# Editing a nanobody against a GYD domain-containing protein

The target is a GYD domain-containing protein from a Chloroflexota bacterium.

Target sequence: MAYFLIQATYKPESWANQIEDPRSVEDRIRPAIQALGGRLDSAYYAFGEADVVAIAEFPSNDSAGAFSVMVTAAGAVKSVKTTPLMTVNEGMEMMKKAGKSAGKYKAPLSAQKVTSG

Starting nanobody, numbered sequentially like the target: QVQLAESGGGLVQAGGSLRLSCAASGRTISNFVLGWFRQAPGKERDFVAGIVGAEDFTYYADSVKGRFTITRDNYKNTLYLQMDSLKPEDTAVYYCKGVKLSSRDGGVYEVWGQGTLVTVSS

In silico complex, binder last:
Amino acid sequence: MAYFLIQATYKPESWANQIEDPRSVEDRIRPAIQALGGRLDSAYYAFGEADVVAIAEFPSNDSAGAFSVMVTAAGAVKSVKTTPLMTVNEGMEMMKKAGKSAGKYKAPLSAQKVTSG
Amino acid sequence: QVQLAESGGGLVQAGGSLRLSCAASGRTISNFVLGWFRQAPGKERDFVAGIVGAEDFTYYADSVKGRFTITRDNYKNTLYLQMDSLKPEDTAVYYCKGVKLSSRDGGVYEVWGQGTLVTVSS
């Protein structure tokens, strides 16, 4: 099981329909996540660039990708972005691995060359 | 409206095989996300396998990967689970599930079958 950040933006018609028949976003998405072997961890409305932000576990990148395709194909959202996440422990192991390789890779000023963005 | 009915459960010895069927009635299941779940006595209902999309993209729980195969036949409106190399821990009531997302609001229409018992003896 791996964690994924899911961000979705609704079409205006979908918002209009949701106002007429309000339902929990969790109830909307949990059964579809479960059908793909996933587990919904948390979900929030976000009134910025994304409309819904959720964290879910999926067995693989393939199952998380299938959720994104399914949501897009249903036609209620304009977009969905799915970002694989690392646990803190996984990030620590990644950093240890990078540290072992850093002495062999001479990256003179890579961090100083990154301006912004 | 869609109704799901499972069949093919029974008693089988360890190492054996079974094929479960989930017949859909009412409407076609070609645009549904479909899956198999199982519930052992005293346990929660667990994901087994899922199938989605026109190209039948499939997923499996780690515990069944390589032993179970999910397929569907859109002409027969039926979902299948081929279970090979069965183990005693595979003993459970097996349920099929269909999910369709609404284009209106992203909501979910969810339907479950009644379940079929699979017993794997040692």

Every structure and outcome here is a computed view of the interface, and none is a laboratory measurement.

## D105T

Is D105T, in the binder's CDR3, a good or bad idea for binding?

Result: A bad idea; predicted binding drops. Threonine removes a negative charge and branches near the backbone. Neither this mutant nor the start has a reliable pose, so contacts cannot explain the drop. The start remains the incumbent.

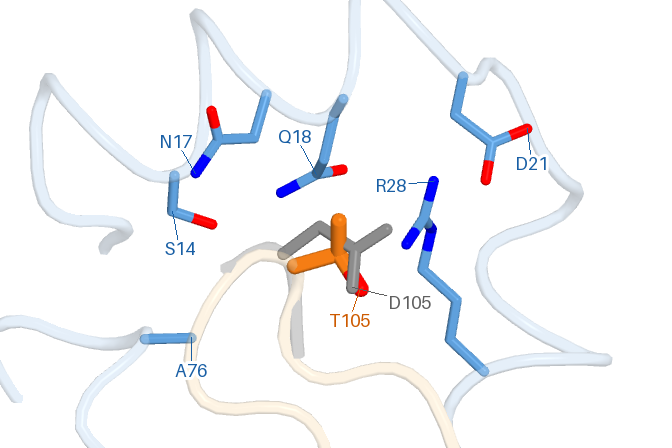
D105T near target S14, Q18 and R28, with the old side chain gray, the new one orange and target residues blue. Throughout, dashed lines are the polar contacts of just the one model drawn; the description keeps to bonds found in a majority of the models.

## E110L

Where does the CDR3 mutant E110L stand relative to the incumbent?

Result: Behind it in predicted binding. An acid becomes a hydrophobic side chain, but placement on the target stays uncertain and the cause is unclear. The binder keeps E110.

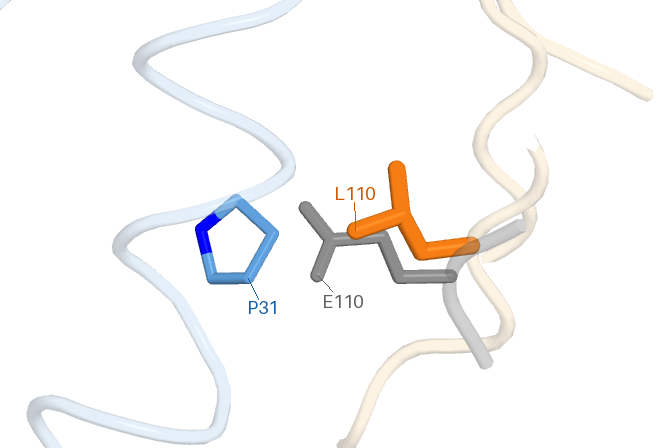
E110L with target P31.

## G50L

Is it true that G50L, in CDR2, leaves binding unaffected?

Result: No, binding is predicted to drop. Leucine needs room that glycine does not, although without a dependable pose for either design, crowding is only a guess. Glycine stays.

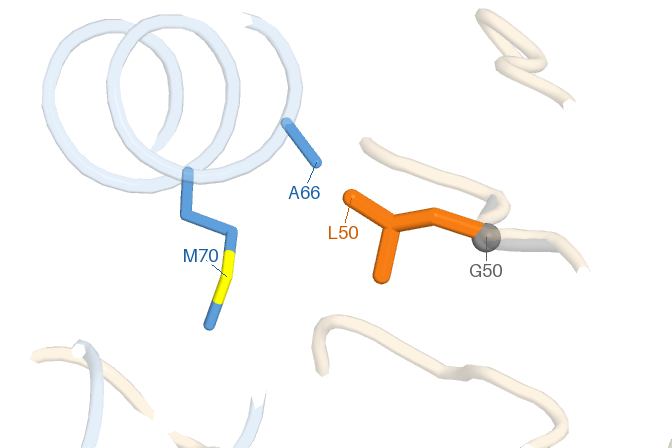
G50L near target A66 and M70, with the old binder laid onto the new pose.

## G106P

How about G106P in CDR3: good idea or bad?

Result: Bad; modelled binding weakens. Proline restricts the backbone and removes its amide hydrogen, which may not suit this loop. No trustworthy contacts are available to check that, and the edit is dropped.

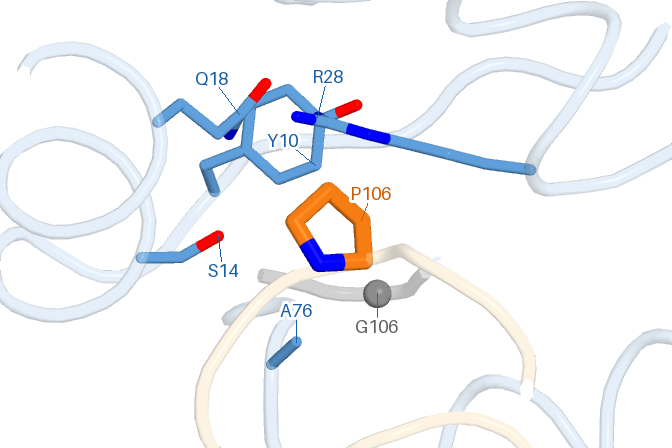
G106P near target Y10, S14, Q18 and R28.

## F57R

How does F57R, in CDR2, compare with the incumbent?

Result: About level in predicted binding. The binder's aromatic ring, previously without a reliable placement, gives way to a flexible, positive side chain that finds no lasting partner on the target. The edit is not kept.

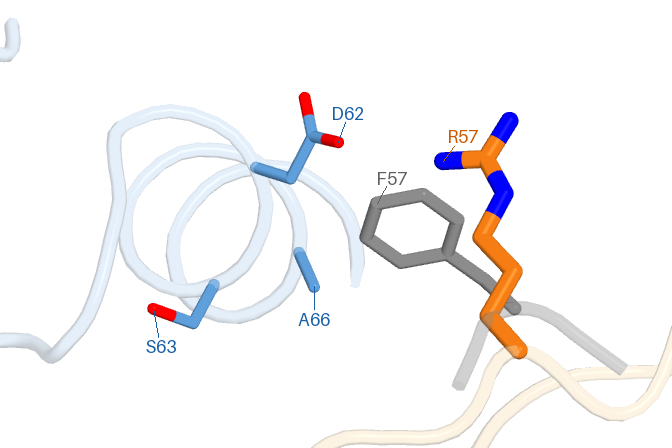
F57R with target D62, S63 and A66.

## G106D

Does binding stay the same with G106D in CDR3?

Result: Yes, the prediction is essentially unchanged. The incumbent has no settled pose, whereas the new aspartate forms a salt bridge with target R28, hydrogen-bonds to Y10 and rests against both of them and I29. These plausible contacts bring no overall gain, for reasons they do not reveal. The binder retains G106.

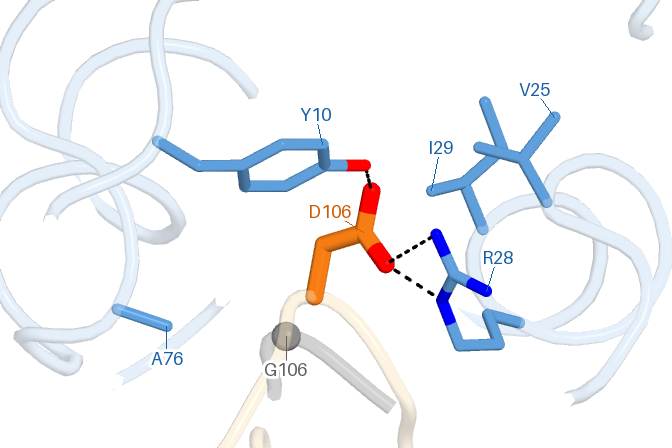
G106D with target Y10, R28 and I29.

## F57L

Is F57L a good or bad move in CDR2?

Result: Neither, really; predicted binding holds steady. Leucine keeps the position hydrophobic without the ring, but like arginine it makes no consistent contact with the target. The start is still the incumbent.

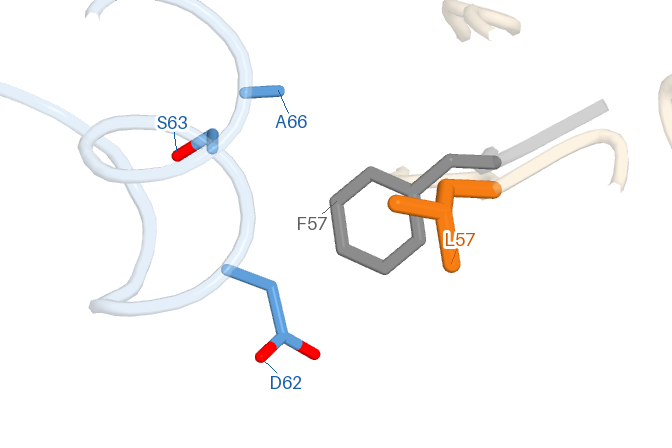
F57L with target D62, S63 and A66.

## Y59F

Where does the CDR2 mutant Y59F place against the incumbent?

Result: Ahead, with stronger predicted binding. A design that could not be placed reliably now sets its F59 against target L36, D62, S63 and A66. The edit removes only a hydroxyl, so a plausible reading is that the partly hydrophobic patch around L36 and A66 prefers a ring with no polar tip to bury. Y59F becomes the incumbent.

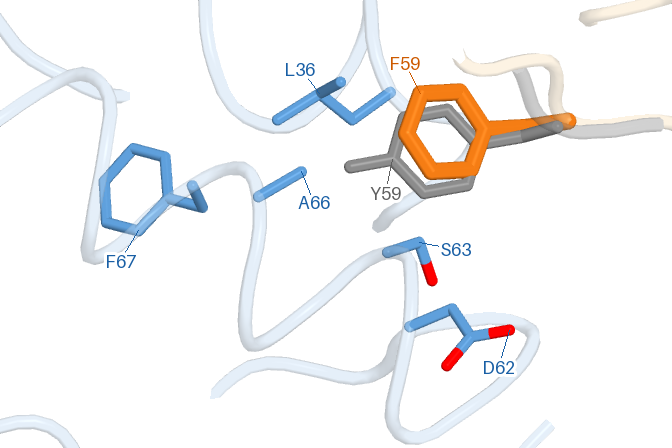
Y59F with target L36, D62, S63 and A66.

## G107S

Is binding indifferent to G107S in CDR3?

Result: No, it is expected to fall. The binder's G107 only grazes target R28, yet with serine the pose becomes uncertain. The loop may need glycine's backbone freedom or its small size here. Glycine remains.

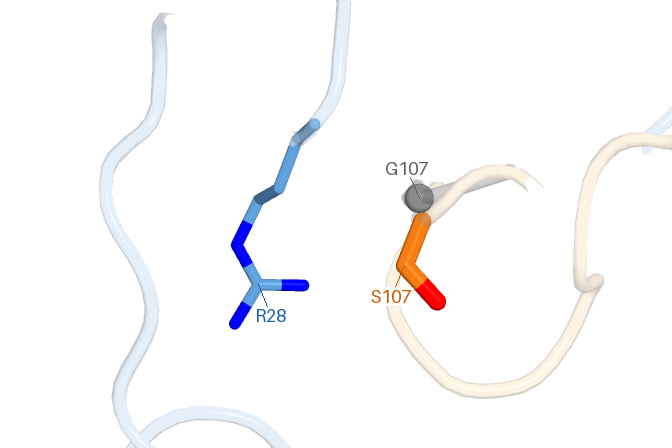
G107S with target R28.

## V108Y

Good idea or bad: V108Y in CDR3?

Result: Bad, as computed binding declines. The binder's V108 lies against target P31, and the tyrosine mutant has no dependable pose. A large ring may not fit so close to that helix. The edit is discarded.

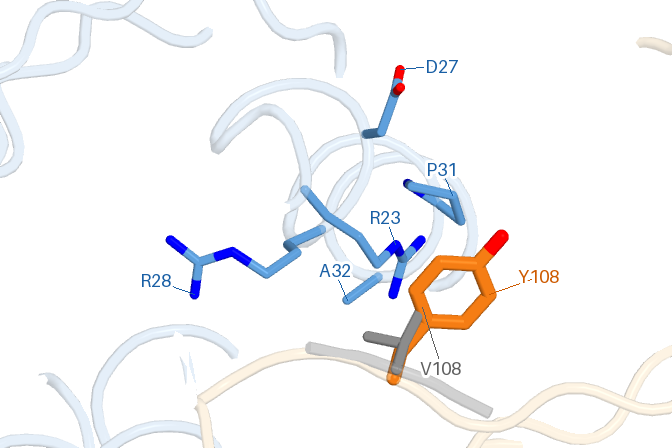
V108Y with target R28, P31 and A32.

## F57W

Where does F57W, in CDR2, stand against the incumbent?

Result: Far ahead in predicted binding. Phenylalanine has no steady partner, while tryptophan lies against target D62, A66 and V69 and hydrogen-bonds to D62. Its broad ring and NH donor probably supply a combination of reach, flat surface and polarity that arginine and leucine lack, though those mutants were tested without Y59F.

The gain comes despite lost CDR3 contacts: binder V99, L101 and S103 part from target A35, A74 and G75, respectively. The incumbent is now Y59F/F57W.

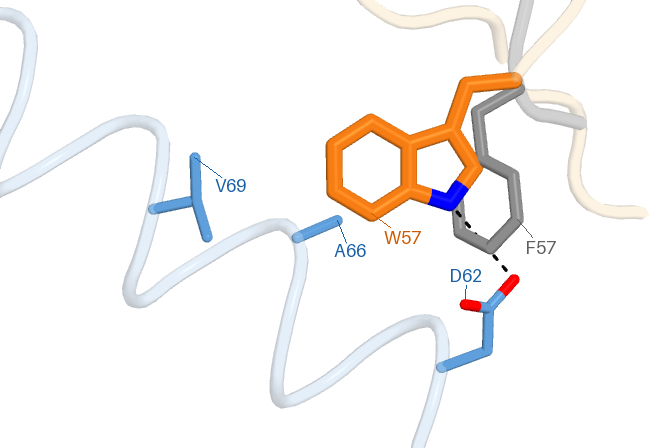
F57W with target D62, A66 and V69.

## V108A

Is it true that V108A, in CDR3, makes no difference to binding?

Result: No, predicted binding rises. Alanine keeps valine's contact with target P31 and its backbone-to-backbone hydrogen bond with R28, and its backbone gains a hydrogen bond to R23. The smaller side chain may let the loop settle closer, which also fits the tyrosine outcome.

Elsewhere, the backbone of binder R104 gains a hydrogen bond to target S14, binder D105 trades a backbone hydrogen bond to target Q18 for packing against it, and binder V52 loses contact with target M70. Y59F/F57W/V108A takes over.

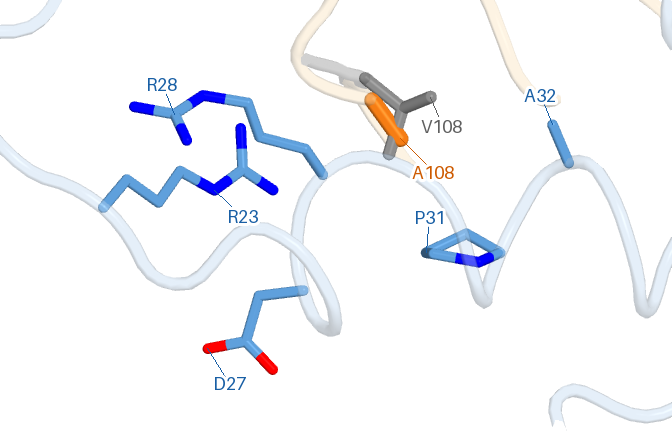
V108A with target R23, R28 and P31.

## A108L

Is A108L, at the same CDR3 position, a good or bad idea?

Result: A very bad one; predicted binding drops sharply. Alanine's contacts with target R23, R28 and P31 give way to an uncertain pose. With alanine ahead of valine, and both leucine and tyrosine losing, limited space is the likely explanation. Alanine stays.

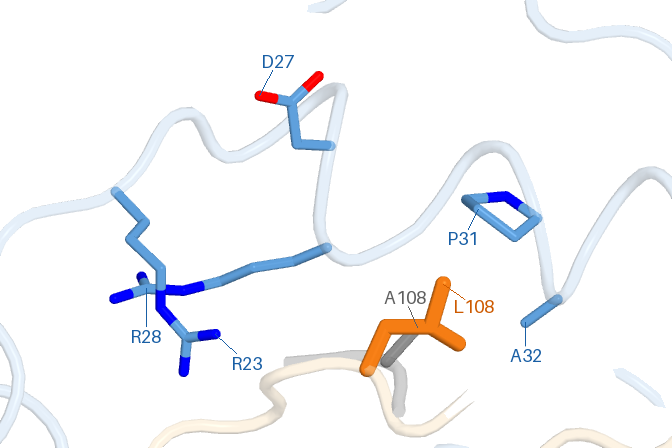
A108L with target R23, R28 and P31.

## S103A

How does the CDR3 mutant S103A fare against the incumbent?

Result: Roughly level in modelled binding. Serine and alanine both just brush target A74, G75 and A76, suggesting that the hydroxyl contributes little. Binder R104 loses its backbone hydrogen bond to target S14 without evident cost. The incumbent keeps serine.

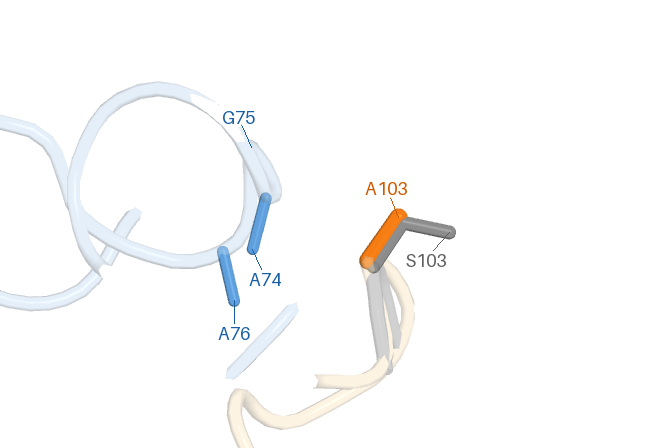
S103A with target A74, G75 and A76.

## V52Y

Would V52Y, in CDR2, leave binding unchanged?

Result: No, it is predicted to improve. Valine only skims target L36 and A66, whereas tyrosine reaches V69 and M70. The ring probably helps by covering hydrophobic helix surface that valine is too short to engage well. Binder W57 also gains contact with target G65, and binder L101 with target A32. The incumbent becomes Y59F/F57W/V108A/V52Y.

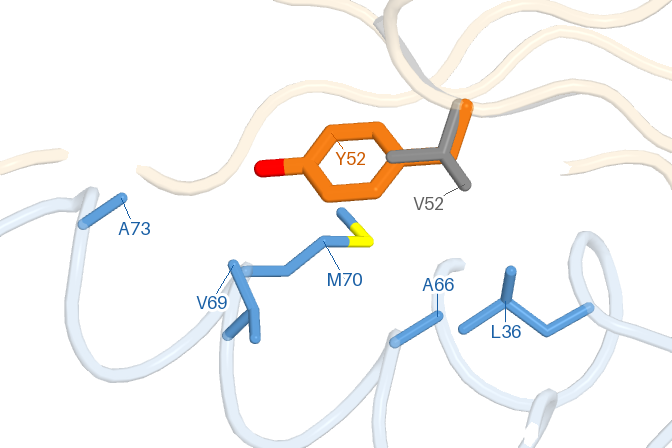
V52Y with target L36, A66, V69 and M70.

## V99Y

And V99Y in CDR3: good idea or bad?

Result: Bad, with a large fall in predicted binding. The binder's V99 nestles against target P31 and A32, while the tyrosine mutant cannot be placed reliably. Valine presumably fits a space too tight for a ring. The edit is rejected.

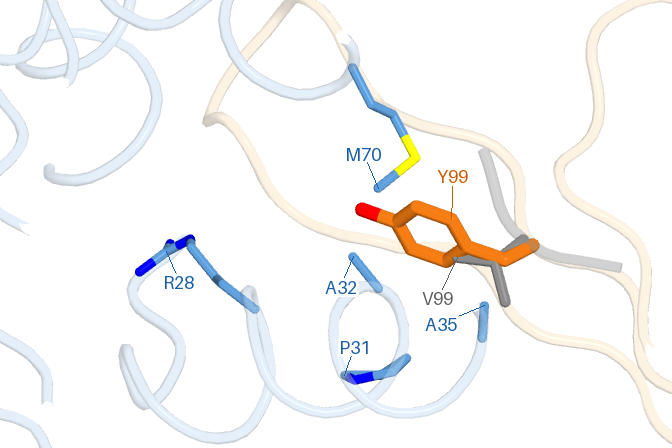
V99Y with target P31, A32 and A35.

## What this target wants from a binder

The best design is V52Y/F57W/Y59F/V108A. Its predicted binding is far better than the start's, and its interface is modelled with confidence.

Final sequence: QVQLAESGGGLVQAGGSLRLSCAASGRTISNFVLGWFRQAPGKERDFVAGIYGAEDWTFYADSVKGRFTITRDNYKNTLYLQMDSLKPEDTAVYYCKGVKLSSRDGGAYEVWGQGTLVTVSS

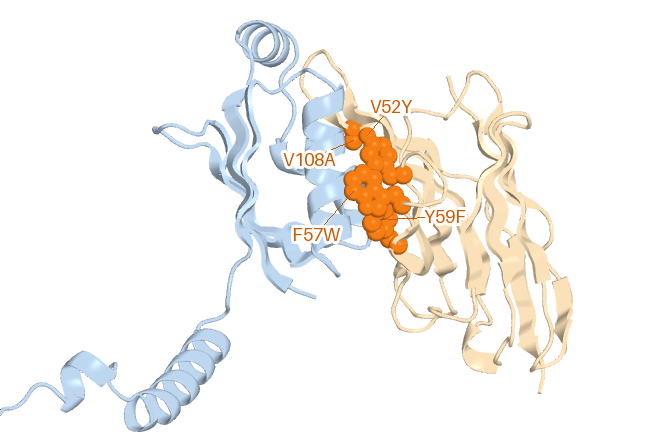
The final complex, with the target pale blue, the binder pale orange and side chains that differ from the start as orange spheres.

The predictions favor aromatic CDR2 side chains along the target helix that runs through D62 to M70. Tyrosine at binder position 52 covers target V69 and M70, and tryptophan at 57 covers G65, A66 and V69. Phenylalanine at 59, preferred over tyrosine, meets L36, D62, S63 and A66. Binder V33, F37 and F47 extend the hydrophobic surface around target A35, and binder L101 reaches target A32, M70 and V71, though none of these four is tested by an edit.

Near target R28, P31 and A32, the predictions favor compact CDR3 residues: valine at 99, glycine at 107 and alanine at 108, whose backbone hydrogen-bonds to target R23 and R28. Charged binder residues complete the modelled interface. K97 hydrogen-bonds to the backbone of target P31, and R104 forms a salt bridge with target E20 and hydrogen bonds with S14 and N17. D105 lies against target Q18 and R28, and E110 against target P31.

The predictions argue most strongly against bulk at binder positions 99 and 108. They also disfavor G107S and, in the uncertainly placed starting design, G50L, D105T, G106P and E110L. Overall, they favor broad rings on CDR2 and small side chains where CDR3 runs close to the target.